Designing a minibinder against a stress-response A/B barrel protein

The surface covered by this binder was a polar patch of helix, loop and strand on a stress-response A/B barrel domain-containing protein from Pseudomonadota.

Target sequence: MIRHIVFFTAQRREDVETIRLSLSRLGDIPHSLAFEVVANAKVDPLGNDIDVVVYGEFADEAALAAYKAHPIYDETTRRVRPLRELRYSADFRSTLR

Starting binder, 93 residues: QKEKIYNVLEKLAASGKPGAAELLLDLADKINDENSDLAGTSDYEIFGDSLYAVGRAALKGKPASKKDLERVANSPIFQAKPDEYLAILEKLQ

Predicted starting complex, target first:
Amino acid sequence: MIRHIVFFTAQRREDVETIRLSLSRLGDIPHSLAFEVVANAKVDPLGNDIDVVVYGEFADEAALAAYKAHPIYDETTRRVRPLRELRYSADFRSTLR
Amino acid sequence: QKEKIYNVLEKLAASGKPGAAELLLDLADKINDENSDLAGTSDYEIFGDSLYAVGRAALKGKPASKKDLERVANSPIFQAKPDEYLAILEKLQ
Repeated sequence: MIRHIVFFTAQRREDVETIRLSLSRLGDIPHSLAFEVVANAKVDPLGNDIDVVVYGEFADEAALAAYKAHPIYDETTRRVRPLRELRYSADFRSTLR
Repeated sequence: QKEKIYNVLEKLAASGKPGAAELLLDLADKINDENSDLAGTSDYEIFGDSLYAVGRAALKGKPASKKDLERVANSPIFQAKPDEYLAILEKLQ
């Protein structure tokens, strides 16, 4: 199982909820086992600049690639680009499950 | 040819003209539309992100990063029609 995490920052504070809602469309893509898009609660006193978190679970690399190849993925990515500033991502195999 | 693309993009982004930012952002979208069959590939994602970042820098009146300029200039998607894309960029110069 691959855990897929993407962090976004907004160019303007007022756009955070629009980014979250736009990215939530990625949950309509059928290839994930679990998926959510949430605002950062910003409770940690260190490095709390991230505004929106995308979290997905995929069975393997093929499922993740199919997710990224879906038309909704490109549509959503291009819709968010004018609103976000930074994007950081990580993909890893968890030993927990 | 890659050096020329790099220099044209750098100059256009640094020009401070609002039309320059709009051209760069519209060109990024146009090239993504033309190459939608490549959606999901690394080359497509890197190109779209990098050219859009050059346009974003132009919008803010800031110089584009060397990394973004190099990624666009070296992009196989941009290099598929280098003379056509250069001609578009040079019309605003």

In the starting model, binder helix 2 lay against target R78 and R81, and the following loop rested on target D74. Binder helix 3 ran from target Y73 and D74, past R81 and P82, to R84 and E85. All structures and outcomes here were computed, and none was confirmed by experiment. Each trial was made from, and compared with, the best design so far, called the parent. Changes always refer to binder residues.

Trial 1. The G55W change seemed, in the prediction, to help greatly. Glycine at this helix 3 position had made no steady contact, whereas tryptophan packed against target Q11 and P82. Next door, binder R56 gained a hydrogen bond to the backbone of target R84 and packing on target E85, although binder D29 lost a hydrogen bond to target R78. The broad indole ring probably covered surface that glycine had left bare. This variant became the parent.

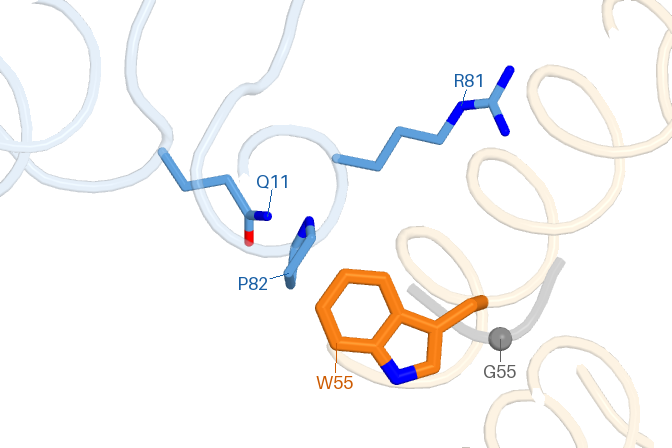
G55W near target Q11, R81 and P82, with the old residue in gray, the new one in orange and target residues in blue. Each close-up shows one of several predicted models, with close polar atoms joined by dashes; the text follows the consensus of the predictions, so the two can differ.

Trial 2. Following G48I, the binder was predicted to bind far less tightly. Both residues only grazed target R81 from helix 3, but the surroundings shifted. Binder E45 and D49 gained salt bridges to that arginine, while binder D33 lost its bridge to target R78 and binder Y44 let go of target D74. The added bulk may have disturbed how the helix sat. The parent was kept.

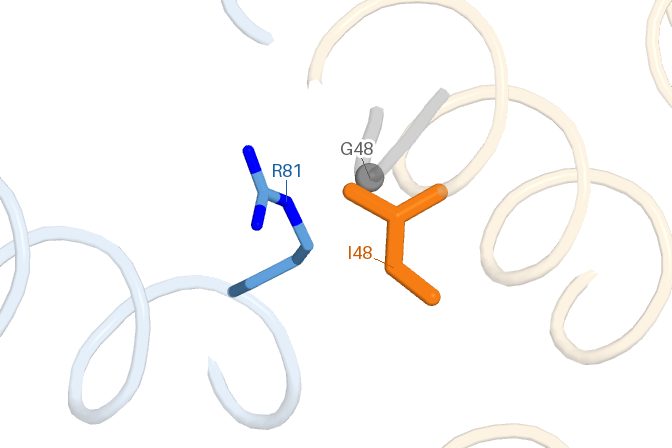
G48I beside target R81.

Trial 3. For the Y52N variant, predicted binding was far weaker than the parent's. The tyrosine, in helix 3, had packed on target R81 and P82, and with asparagine the binder could not be placed reliably. A short amide probably could not replace a flat ring lying against arginine and proline. Y52 stayed.

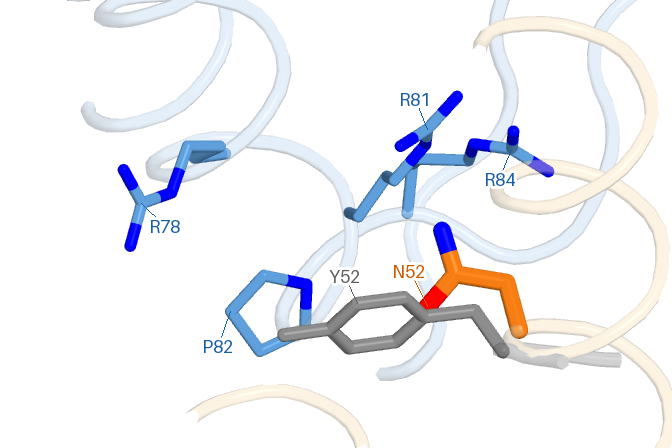
Y52N laid onto the parent's pose, with target R78, R81, P82 and R84.

Trial 4. After Y44I, the binder showed a large loss in computed affinity. This helix 3 tyrosine had both packed on target D74 and hydrogen-bonded to it, while isoleucine merely brushed target R81. Being shorter and nonpolar, it presumably had little to offer such a charged part of the target. The change was dropped.

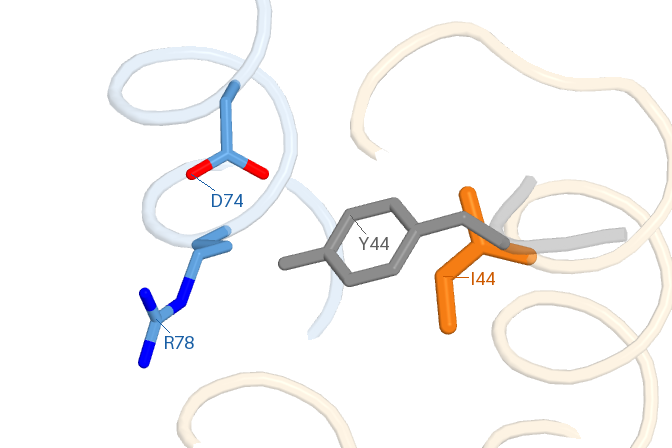
Y44I with target D74 and R78.

Trial 5. The E45Q change appeared to hurt badly in the model. Binder E45, in helix 3, had made a backbone hydrogen bond with target R81, and the variant had no dependable binding position. Glutamine keeps the length of glutamate but removes its charge, which suggested that the charge mattered near this basic surface. The parent stood.

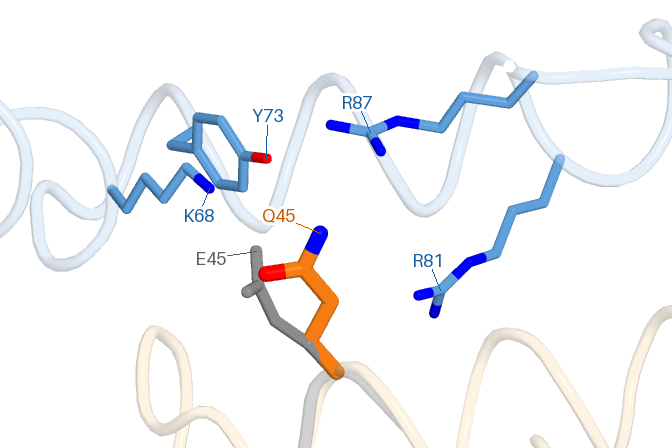
E45Q laid onto the parent's pose, with target K68, Y73, R81 and R87.

Trial 6. With D49E, the binder was expected to hold the target much less tightly. The helix 3 aspartate had formed a salt bridge with target R84, and glutamate left the arrangement of the complex uncertain. Since the charge was unchanged, the extra methylene may have put the carboxylate in an unsuitable place. D49 was retained.

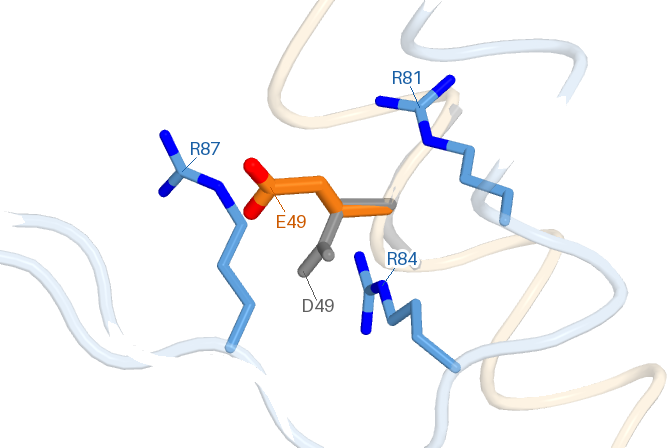
D49E laid onto the parent's pose, with target R81, R84 and R87.

Trial 7. The variant assessed here was A39Q+E45I, and its modelled binding was far weaker. In the parent, binder A39 had packed on target D74 from the loop, and binder E45 had hydrogen-bonded with target R81. No trustworthy complex emerged. Crowding at the loop or the missing charge could each have contributed, but the pair could not separate them. Neither change was kept.

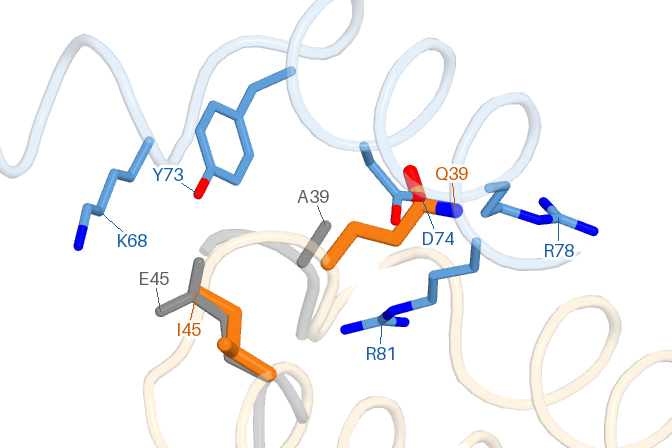
A39Q+E45I laid onto the parent's pose, with target K68, Y73, D74, R78 and R81.

Trial 8. After D33G+R56I, predicted affinity fell steeply. Binder D33, in helix 2, had formed a salt bridge with target R78. Binder R56 had packed on target Q11, R84 and E85 and hydrogen-bonded to the target backbone at R81 and R84. Neither new side chain could supply those polar contacts, and the binder's placement became unreliable. How the loss divided between the changes was unknown, and both were dropped.

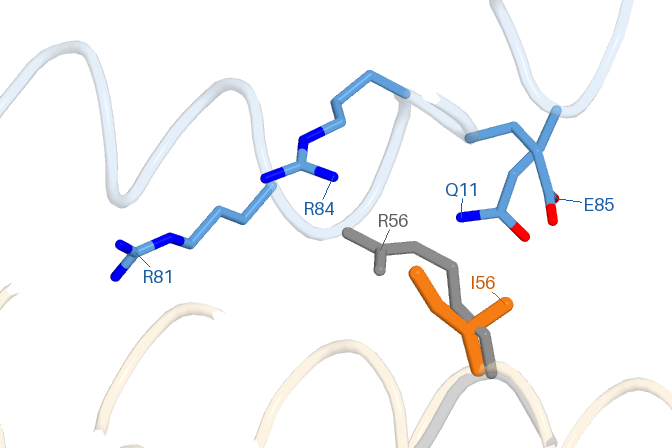
R56I laid onto the parent's pose, with target Q11, R81, R84 and E85.

Trial 9. The Y44E+L59K changes seemed to help predicted binding. Position 44 gave up target D74 for a salt bridge with target R81. Farther along helix 3, lysine hydrogen-bonded to target Q11, which leucine had hardly reached. Binder E45 gained packing and a salt bridge with target K68, and binder N32 a backbone hydrogen bond with target R78, while binder E45 and R56 lost hydrogen bonds to target R81. Both new side chains found plausible polar partners, so neither could be credited alone. This variant became the parent.

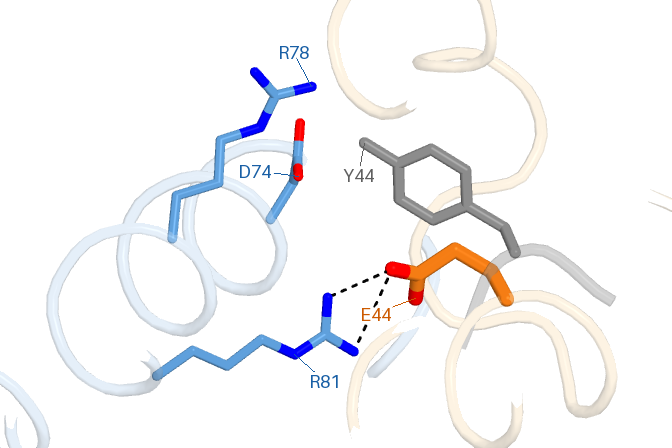
Y44E with target D74, R78 and R81.

Trial 10. Following G48I, now made in the new parent, the binder was predicted to bind far less tightly. Glycine had again only skimmed target R81, and this time the isoleucine variant could not be positioned with confidence. Similar losses in two backgrounds suggested that glycine was useful for the little room it took up. G48 stayed.

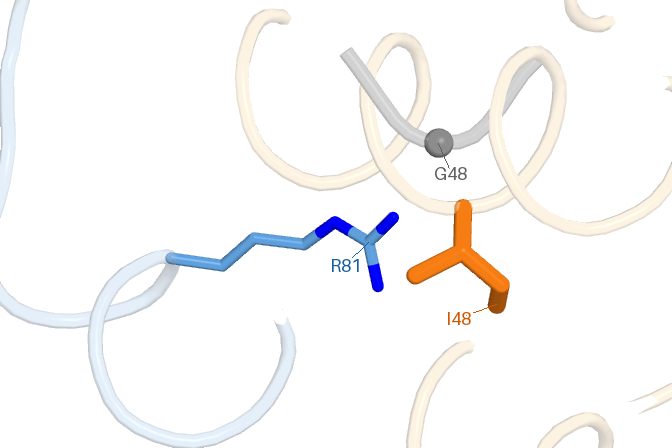
G48I beside target R81.

Trial 11. For E45D+Y52H, computed binding was much weaker than the parent's. Binder E45 had packed on target K68 and Y73, with a salt bridge to the first and a hydrogen bond to the second. Binder Y52 had lain against target R81 and P82. The variant gave no reliable complex. A shorter acid, a smaller and more polar ring, or both could have been responsible. The parent was kept.

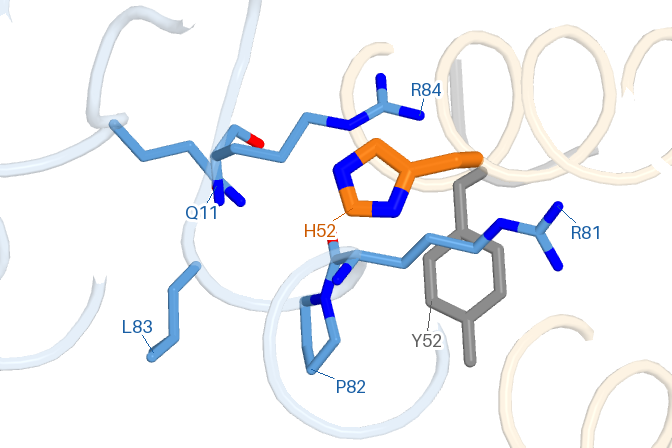
Y52H laid onto the parent's pose, with target Q11, R81, P82, L83 and R84.

Trial 12. After D49A, the binder showed a large loss in modelled affinity. Alanine removed the carboxylate that had paired with target R84, and the binding position became uncertain. Taken with D49E, this suggested that the site needed both the charge and the short reach of aspartate, which was retained.

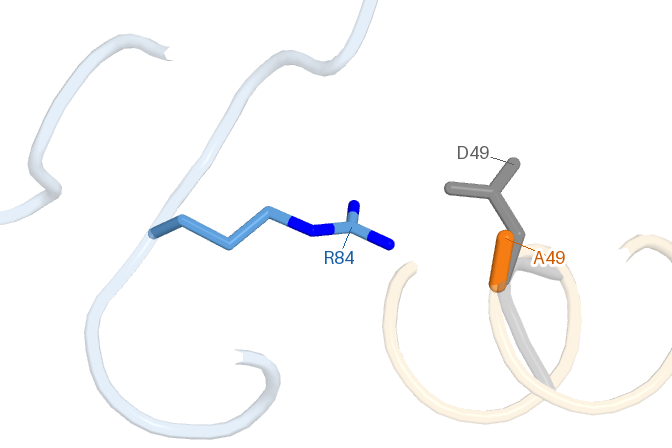
D49A laid onto the parent's pose, with target R84.

Trial 13. The W55A change was predicted to hurt severely. Tryptophan had packed on target P82, whereas alanine made no lasting contact. Binder K59 also lost its hydrogen bond to target Q11, and a new salt bridge between binder E45 and target R87 did not compensate. Glycine and alanine had now both fared poorly here, supporting the inference that bulk was needed to reach the target. W55 stayed.

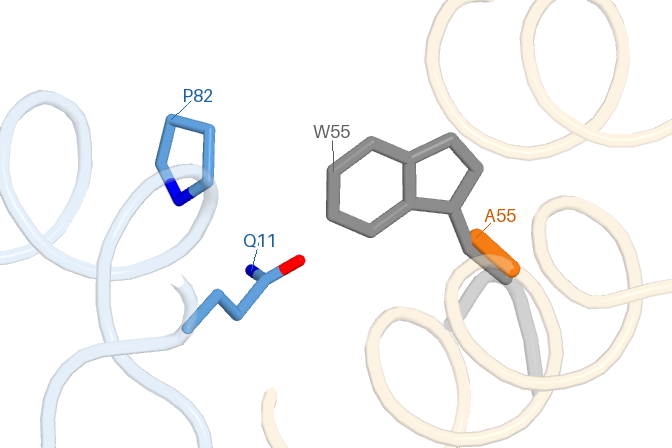
W55A with target Q11 and P82.

Trial 14. With A39F, the binder was expected to bind much less tightly. The loop alanine had rested on target D74, and phenylalanine left the binder without a dependable placement. A large ring probably did not fit where a methyl group had, a reading also consistent with the pair that included A39Q. The change was discarded.

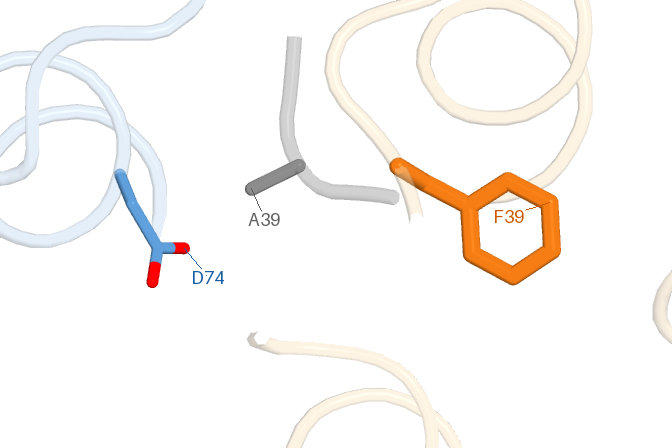
A39F laid onto the parent's pose, with target D74.

Trial 15. The R56Y variant was assessed next, and its predicted binding was far weaker. Arginine had packed on target Q11 and E85 and hydrogen-bonded to the target backbone at R84 and E85. With tyrosine, the complex was poorly defined. Arginine's reach and hydrogen-bond donors apparently outweighed any repulsion from the nearby positive charge of target R84. R56 was kept.

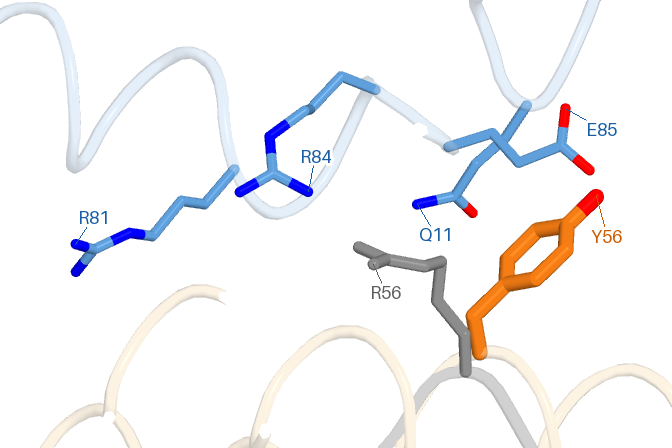
R56Y with target Q11, R81, R84 and E85.

Trial 16. After Y52F, the binder showed a loss in predicted affinity, though a smaller one than with Y52N. Phenylalanine still packed on target R81 and P82, and binder R56 regained its hydrogen bond to the backbone of target R81. However, binder N32 and D33 lost their polar contacts with target R78, and binder E45 its packing on target K68. The ring seemed to do much of the work, but the contacts did not explain why the hydroxyl mattered. Tyrosine stayed.

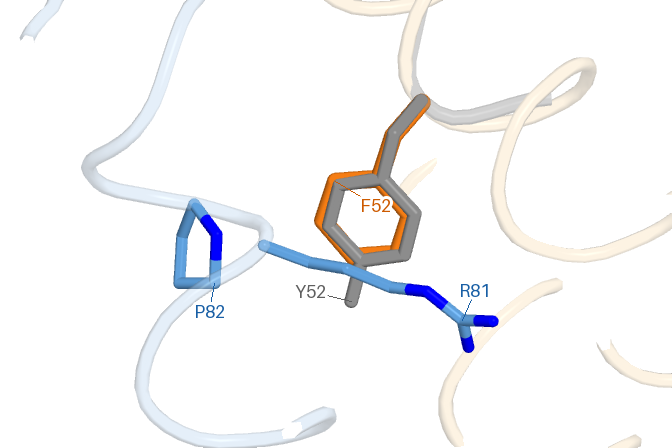
Y52F with target R81 and P82.

Trial 17. The E45D change, made alone, seemed to hurt greatly in the prediction. Glutamate had engaged target K68 and Y73, and with aspartate no reliable placement was found. The shorter side chain probably could not reach these partners. Together with E45Q, this implied that length and charge both mattered. The parent stood.

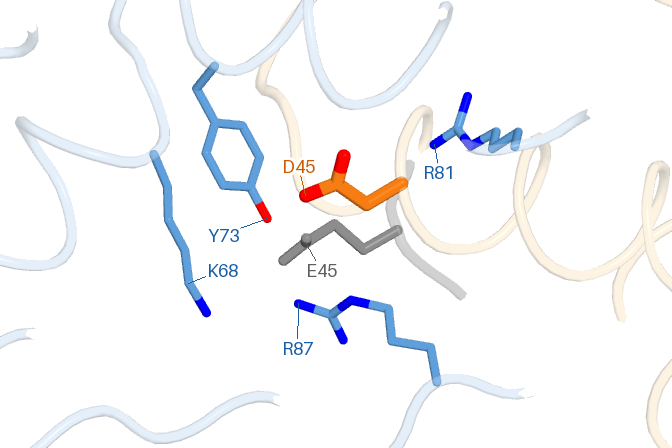
E45D with target K68, Y73, R81 and R87.

Trial 18. Following N32E, the binder was predicted to bind more tightly. The helix 2 asparagine had made a backbone hydrogen bond with target R78. Glutamate packed on that arginine and formed salt bridges with both it and target R81. A longer, negative side chain apparently suited a position within reach of these positive groups. The change was kept.

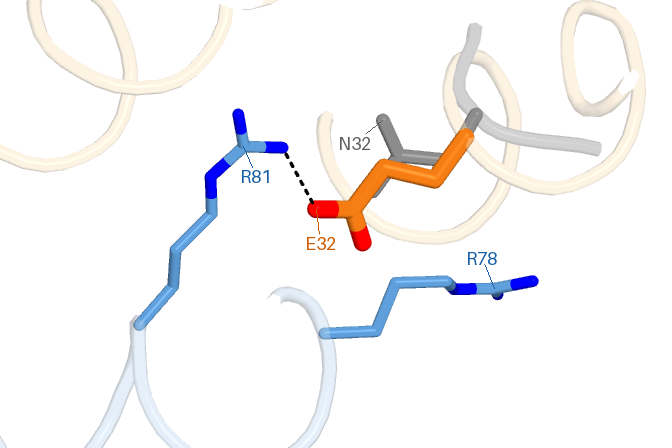
N32E with target R78 and R81.

The best design overall was that of trial 18, which carried N32E+Y44E+G55W+L59K. Its interface was modelled with confidence, and its predicted binding was far stronger than that of the starting binder.

Final sequence: QKEKIYNVLEKLAASGKPGAAELLLDLADKIEDENSDLAGTSDEEIFGDSLYAVWRAAKKGKPASKKDLERVANSPIFQAKPDEYLAILEKLQ

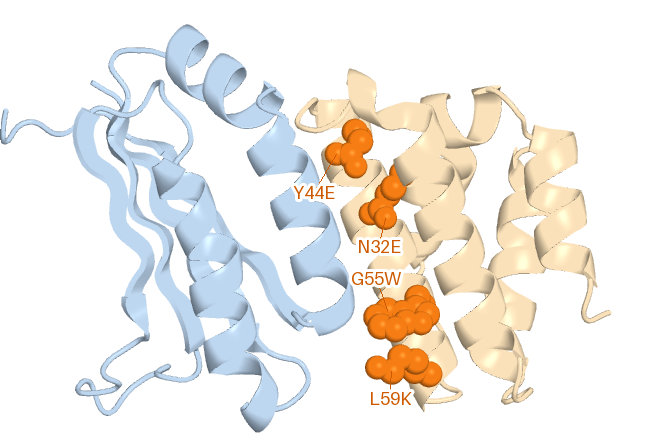
The whole final complex, with the target in pale blue, the binder in pale orange and the side chains that differ from the start as orange spheres.

The predictions favored a binder that met this target's basic residues with acids. Binder E32 and D33 paired with target R78, binder E32 and E44 with target R81, binder E45 with target K68, and binder D49 with target R84. Length counted as well as charge, with glutamate preferred at position 45 and aspartate at 49. Around target P82, the models favored large aromatic side chains, tyrosine at binder position 52 and tryptophan at 55. Beyond these, they favored arginine at 56, which hydrogen-bonded to the target backbone. Binder K59 reached target Q11 and binder K60 paired with target E85, although K59 was introduced only together with E44, and K60 was never varied.

The changes to avoid, according to the predictions, were added bulk at binder A39 or G48, a neutral or resized replacement for E45 or D49, a smaller side chain in place of Y52 or W55, isoleucine at position 44, and loss of the arginine at 56.